# Shaping an antibody interface against the amidase AmpD

The target is 1,6-anhydro-N-acetylmuramyl-L-alanine amidase AmpD from Aeromonadales, possibly a single domain of it: MRIVAGWMEGVRQVPTPFFNARKKPFNISLIVIHGISLPPGIFGGHYIDDLFTGTLDKNADPYFAGIYKLEVSTHLFINRQGIITQYVSFLDRAWHAGRSAYNGEVECNDFSVGIELEGTDFEAYTDKQYQSLNAAVKALRRTYPQIQNRIAGHSDIAPGRKTDPGPFFDFSKLSPDF

The starting binder is an antibody Fv with heavy (HC) and light (LC) variable domains: VH: EVQLQQSGPVLVKPGASVKISCKASGYTFTSFHMHWVRQSNGKSLEWIGRIEPLFGHTSYKHNFKDKASLTVDKSSSTAYMELHSLTSEDSAVYYCARQWLEYWGQGTTLTVSS VL: QAVVTQESALTTSPGETVTLTCRSSTGAITTSKGVNWVQEKPDHLFTGLIAGNKKRLPGVPARFSGSLIGDKAALTITGAQTEDEAIYFCALVEGKKFVFGGGTKLTVL

The site consists mostly of target loops, including Asp121 and Phe122, the stretch from Gly160 to Thr163, and Pro167, Phe168 and Asp170. Helices contribute Tyr63, Asp156 and Lys173. The structures and binding effects described here are calculated, and only experiments could confirm them.

Residues marked HC or LC belong to the antibody, and all others to the target. Numbering runs sequentially along each chain and follows no antibody scheme. Each design is built from, and compared with, the parent sequence, meaning the best one found up to that point.

## Design 1

HC Trp100, in CDR-H3, rests against Asp121, Phe122 and Pro167. What happens with HC Trp100Ile?

Predicted affinity falls sharply, and the parent sequence stays. The model finds no reliable way to place the antibody, so there are no new contacts to inspect. Isoleucine is hydrophobic but short and branched, and it probably cannot supply the flat surface that tryptophan lays against these residues.

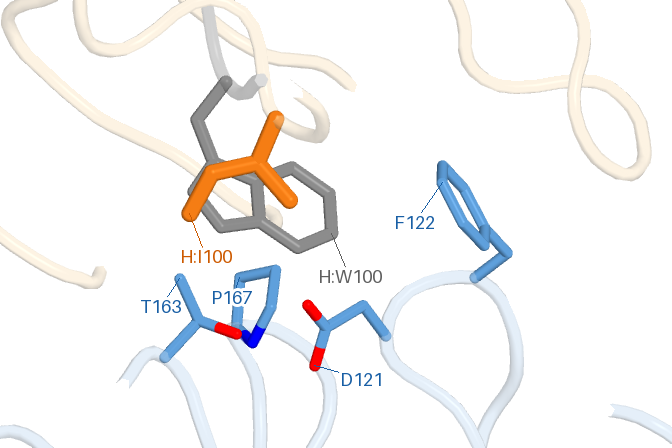
HC Trp100Ile beside target Asp121, Phe122, Thr163 and Pro167, with the old side chain gray, the new one orange and the target's residues blue. The close-ups each come from a single predicted structure, whose polar contacts are dashed; the text counts only contacts that most of the models share.

## Design 2

Besides the packing of HC Trp100 on Asp121, Phe122 and Pro167, LC Gly95 in CDR-L3 grazes Phe122. How does HC Trp100Gln + LC Gly95Tyr fare?

The pair is predicted to be severely damaging and is dropped. No convincing complex emerges. Glutamine gives up the aromatic ring, while tyrosine adds bulk where there was no side chain, and either could be responsible.

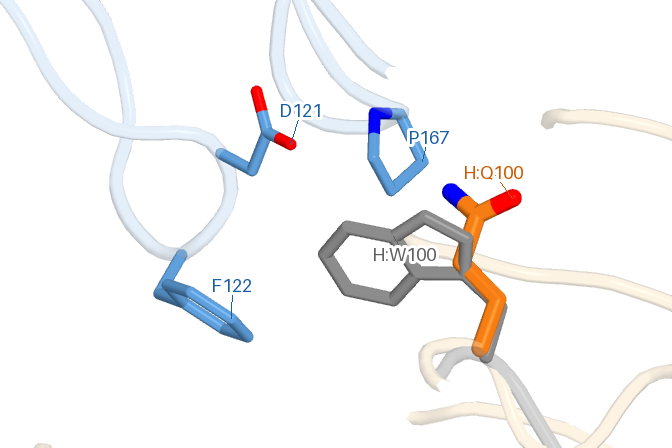
HC Trp100Gln near target Asp121, Phe122 and Pro167, with the variant overlaid on the parent's pose.

## Design 3

HC Glu102 in CDR-H3 has no lasting contact with the target, and LC Thr31 in CDR-L1 only brushes Ala124, Phe168 and Lys173. What follows from HC Glu102Asp + LC Thr31Glu?

Predicted affinity rises, and both changes enter the parent sequence. LC Glu31 forms a salt bridge with Lys173, although it also sits near the like-charged Asp170. HC Asp102 still makes no steady contact, and HC Gln99 loses its hydrogen bond to Asp121. The new charge pair plausibly outweighs the drawbacks, but neither change is tested alone.

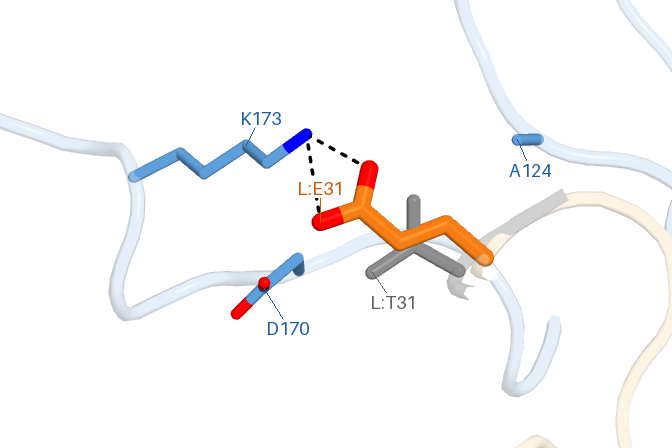
LC Thr31Glu with target Ala124, Asp170 and Lys173.

## Design 4

HC Trp100 lies against Asp121, Phe122 and Pro167. What is the effect of HC Trp100Phe?

This change is predicted to be strongly advantageous and is carried forward. HC Phe100 packs against Asp121, Thr163 and Pro167, trading Phe122 for Thr163, and HC Gln99 regains its hydrogen bond to Asp121. The smaller ring may fit more comfortably and let its neighbor settle, while keeping the flat aromatic face that isoleucine and glutamine lack.

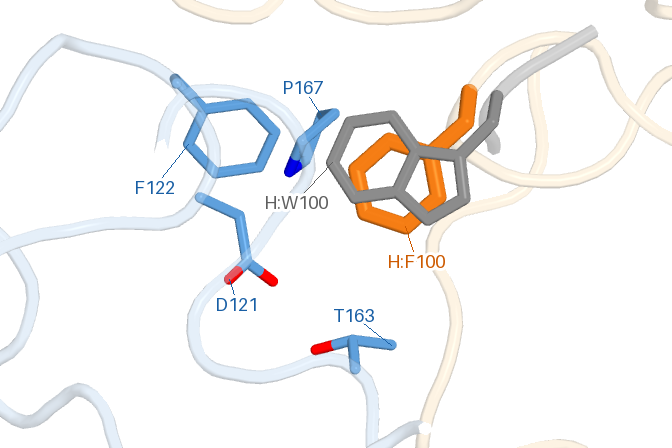
HC Trp100Phe among target Asp121, Phe122, Thr163 and Pro167.

## Design 5

HC Gln99, in CDR-H3, hydrogen-bonds to Asp121 and leans on Phe122. What does HC Gln99Asn do?

It brings a large fall in predicted affinity and is not kept. HC Asn99 makes only glancing contact with Asp121 and Thr163, losing both the hydrogen bond and the packing on Phe122. Asparagine offers the same amide on a chain one carbon shorter, so reach appears to matter here.

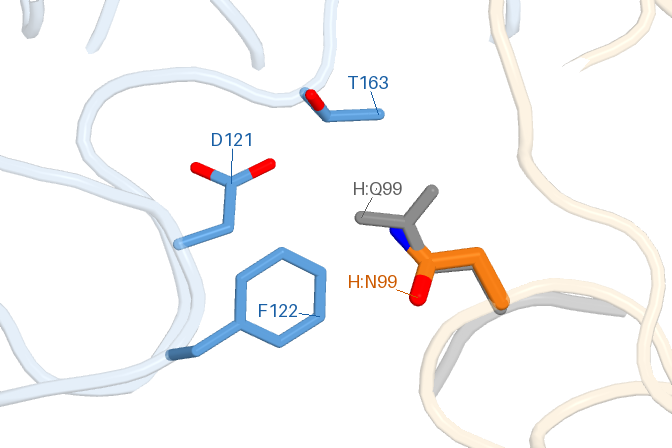
HC Gln99Asn with target Asp121, Phe122 and Thr163.

## Design 6

HC Phe100 sits against Asp121, Thr163 and Pro167. How does the complex respond to HC Phe100Thr?

Predicted affinity falls steeply, so phenylalanine remains. The antibody adopts a different pose, in which HC Thr100 has no consistent target contact. Taken together, the variants at this position suggest that an aromatic ring anchors the interface, with phenylalanine fitting better than tryptophan.

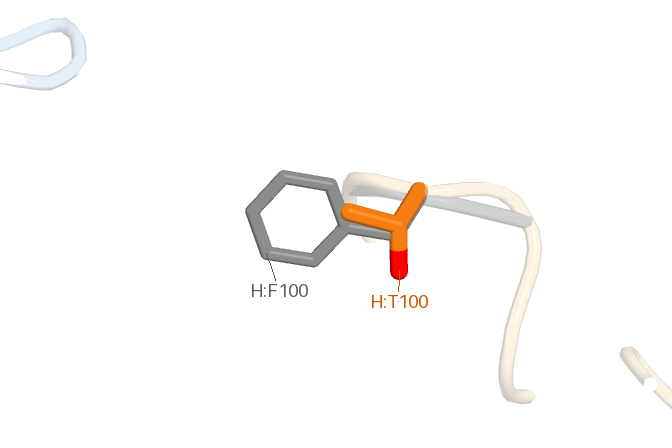
HC Phe100Thr, with the parent binder overlaid on the variant's pose.

## Design 7

HC Ser31 in CDR-H1 hydrogen-bonds to the backbone of Arg161, and LC Gly52 in CDR-L2 lightly touches Pro167 and Phe168. What comes of HC Ser31Thr + LC Gly52Met?

The combination is predicted to be highly damaging, and the parent sequence stands. The model cannot settle on a binding arrangement. Threonine keeps a hydroxyl but adds a methyl group, and methionine needs far more room than glycine. Crowding at either place is possible, and this design cannot tell them apart.

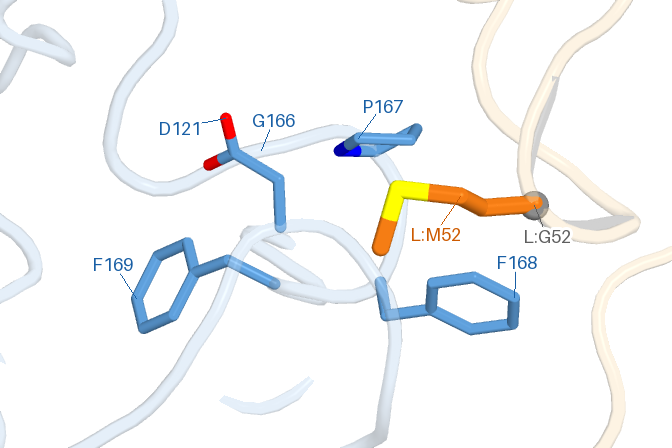
LC Gly52Met near target Asp121, Gly166, Pro167, Phe168 and Phe169, with the variant overlaid on the parent's pose.

## Design 8

While HC Ser31 bonds to the Arg161 backbone, LC Lys96 in CDR-L3 packs against Phe122. Where does HC Ser31Asp + LC Lys96Val lead?

Predicted affinity falls a long way, and both changes are discarded. LC Val96 still packs against Phe122, but HC Asp31 merely skims Arg161 and Thr163, with no hydrogen bond and no salt bridge to the arginine. The lost backbone bond is a likely cost, though removing the lysine may also contribute. An acid placed near an arginine does not necessarily pair with it.

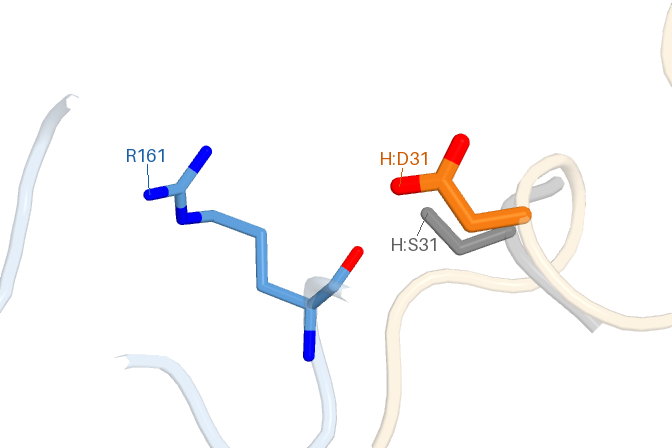
HC Ser31Asp beside target Arg161.

## Design 9

In CDR-H1, HC Tyr27 rests on Gly160, and HC Phe32 on Gly160 and Thr163. What is expected of HC Tyr27Arg + HC Phe32Ser?

The prediction is that it is very damaging, so the parent sequence is retained. No trustworthy pose is found. Glycine leaves the target's backbone exposed for rings to lie against, and removing both rings probably undoes that fit. Their separate shares are unknown.

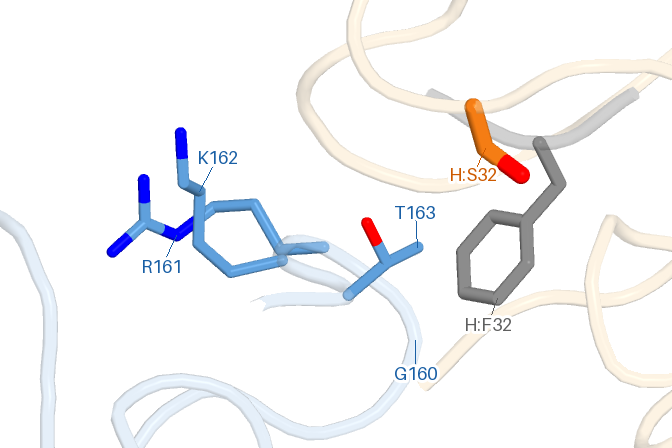
HC Phe32Ser with target Gly160, Arg161, Lys162 and Thr163.

## Design 10

HC Phe55, in CDR-H2, packs against the helical residue Tyr63. What difference does HC Phe55Met make?

The change is predicted to be tolerated, with about the same affinity, and the parent sequence keeps phenylalanine. HC Met55 also packs against Tyr63. A flexible hydrophobic chain seems to serve this contact about as well as a ring.

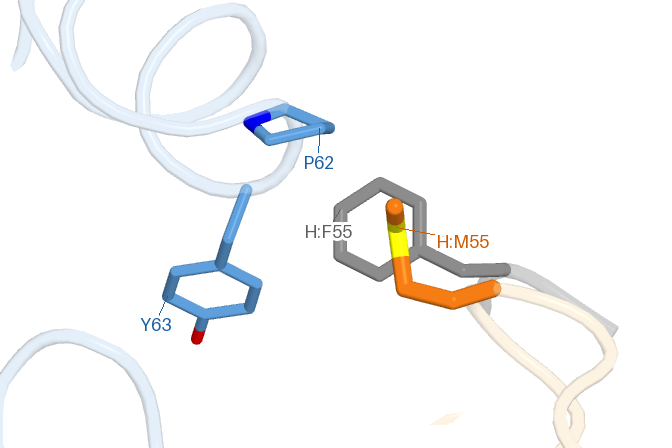
HC Phe55Met next to target Pro62 and Tyr63.

## Design 11

HC Thr28 in CDR-H1 hydrogen-bonds to the Gly160 backbone through both its own backbone and its side chain. LC Lys54 in CDR-L2 forms a salt bridge with Asp170. How does HC Thr28Asp + LC Lys54Tyr turn out?

Predicted affinity falls heavily, and the pair is set aside. The antibody's placement becomes uncertain. Aspartate lacks threonine's hydrogen-donating hydroxyl, and tyrosine cannot form a salt bridge, so the loss may arise at either contact or both.

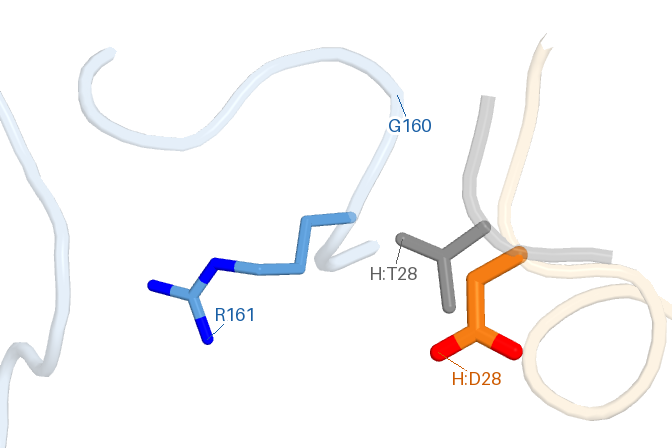
HC Thr28Asp with target Gly160 and Arg161.

## Design 12

HC His33 in CDR-H1 lies against Phe122, and the framework residue LC Ala51 against Pro167. What results from HC His33Glu + LC Ala51Phe?

Together they are predicted to be seriously damaging, and neither is adopted. There is no dependable pose to explain why. Glutamate may be a poor neighbor for the Phe122 ring, and phenylalanine may overfill a space that alanine already spans.

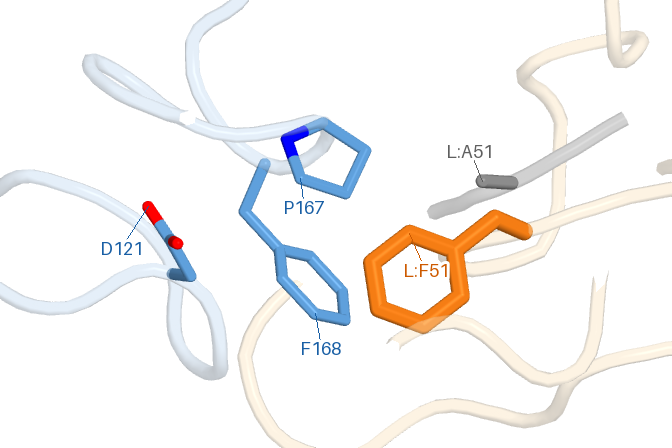
LC Ala51Phe near target Asp121, Pro167 and Phe168.

## Design 13

HC Thr28 holds the Gly160 backbone by hydrogen bonds, while LC Gly34 in CDR-L1 just reaches Phe168. What happens with HC Thr28Val + LC Gly34Ser?

A large fall in predicted affinity leaves the parent sequence in place. The antibody binds in another modelled pose, where neither new residue keeps a stable contact. Valine has threonine's shape without its hydroxyl, so this result and Design 11 both fit a need for that group. Each includes a second change, however, and here the added serine side chain could also disturb the fit.

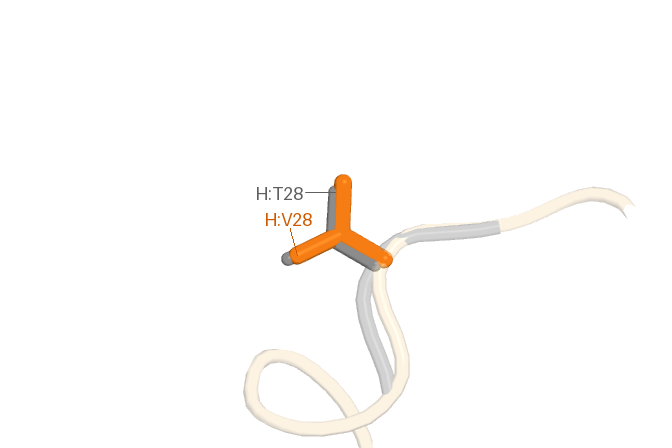
HC Thr28Val, with the parent binder overlaid on the variant's pose.

## Design 14

HC Phe32 covers Gly160 and Thr163. What is the effect of HC Phe32Lys?

Predicted affinity falls greatly, and the change is rejected. The model yields no credible docking arrangement. Because the change is made alone, it shows that position 32 matters in its own right. Lysine, like the serine in Design 9, lacks a ring, and its charge may also be unwelcome near Arg161 and Lys162.

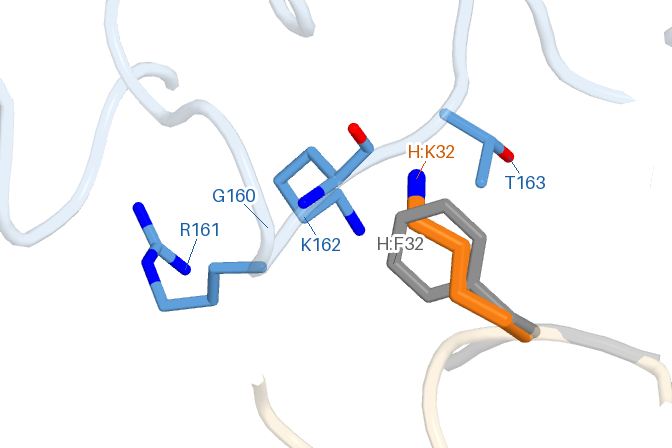
HC Phe32Lys near target Gly160, Arg161, Lys162 and Thr163, with the variant overlaid on the parent's pose.

## What this target asks of a binder

The best sequence is Design 4, which carries HC Trp100Phe + HC Glu102Asp + LC Thr31Glu: VH: EVQLQQSGPVLVKPGASVKISCKASGYTFTSFHMHWVRQSNGKSLEWIGRIEPLFGHTSYKHNFKDKASLTVDKSSSTAYMELHSLTSEDSAVYYCARQFLDYWGQGTTLTVSS VL: QAVVTQESALTTSPGETVTLTCRSSTGAITESKGVNWVQEKPDHLFTGLIAGNKKRLPGVPARFSGSLIGDKAALTITGAQTEDEAIYFCALVEGKKFVFGGGTKLTVL

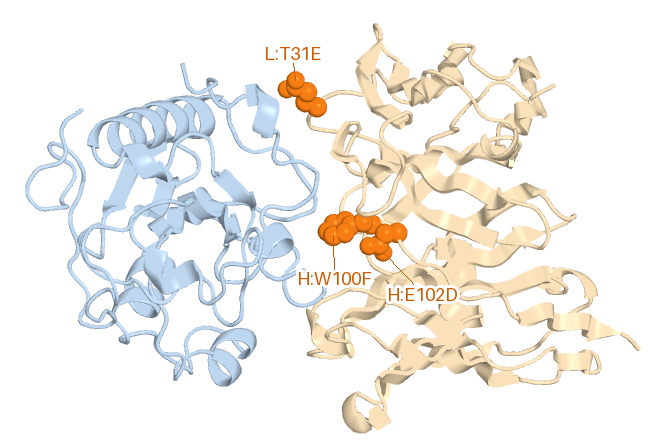
The whole final complex, with the target pale blue, the binder pale orange and side chains that differ from the start shown as orange spheres.

Its predicted affinity is far above that of the starting antibody, and its interface is modelled with confidence, although the original salt bridge from LC Lys55 to Asp156 is gone.

The clearest preferences come from single changes. The predictions favor phenylalanine at HC 100 against Asp121, Thr163 and Pro167, glutamine at HC 99 to reach Asp121 and Phe122, and phenylalanine at HC 32 over Gly160 and Thr163. At HC 55, either phenylalanine or methionine suits Tyr63.

Paired changes give more tentative guidance. They favor keeping HC Thr28 and HC Ser31 for hydrogen bonds to the Gly160 and Arg161 backbone, and the rings of HC Tyr27 and HC His33 against Gly160 and Phe122. They also support complementary charges, with LC Glu31 facing Lys173 and LC Lys54 facing Asp170.

The predictions argue against losing the ring at HC 100 or HC 32 and against shortening HC Gln99. Less firmly, they discourage enlarging the small residues LC Gly34, LC Ala51, LC Gly52 and LC Gly95, which lie close to Phe122, Pro167 and Phe168.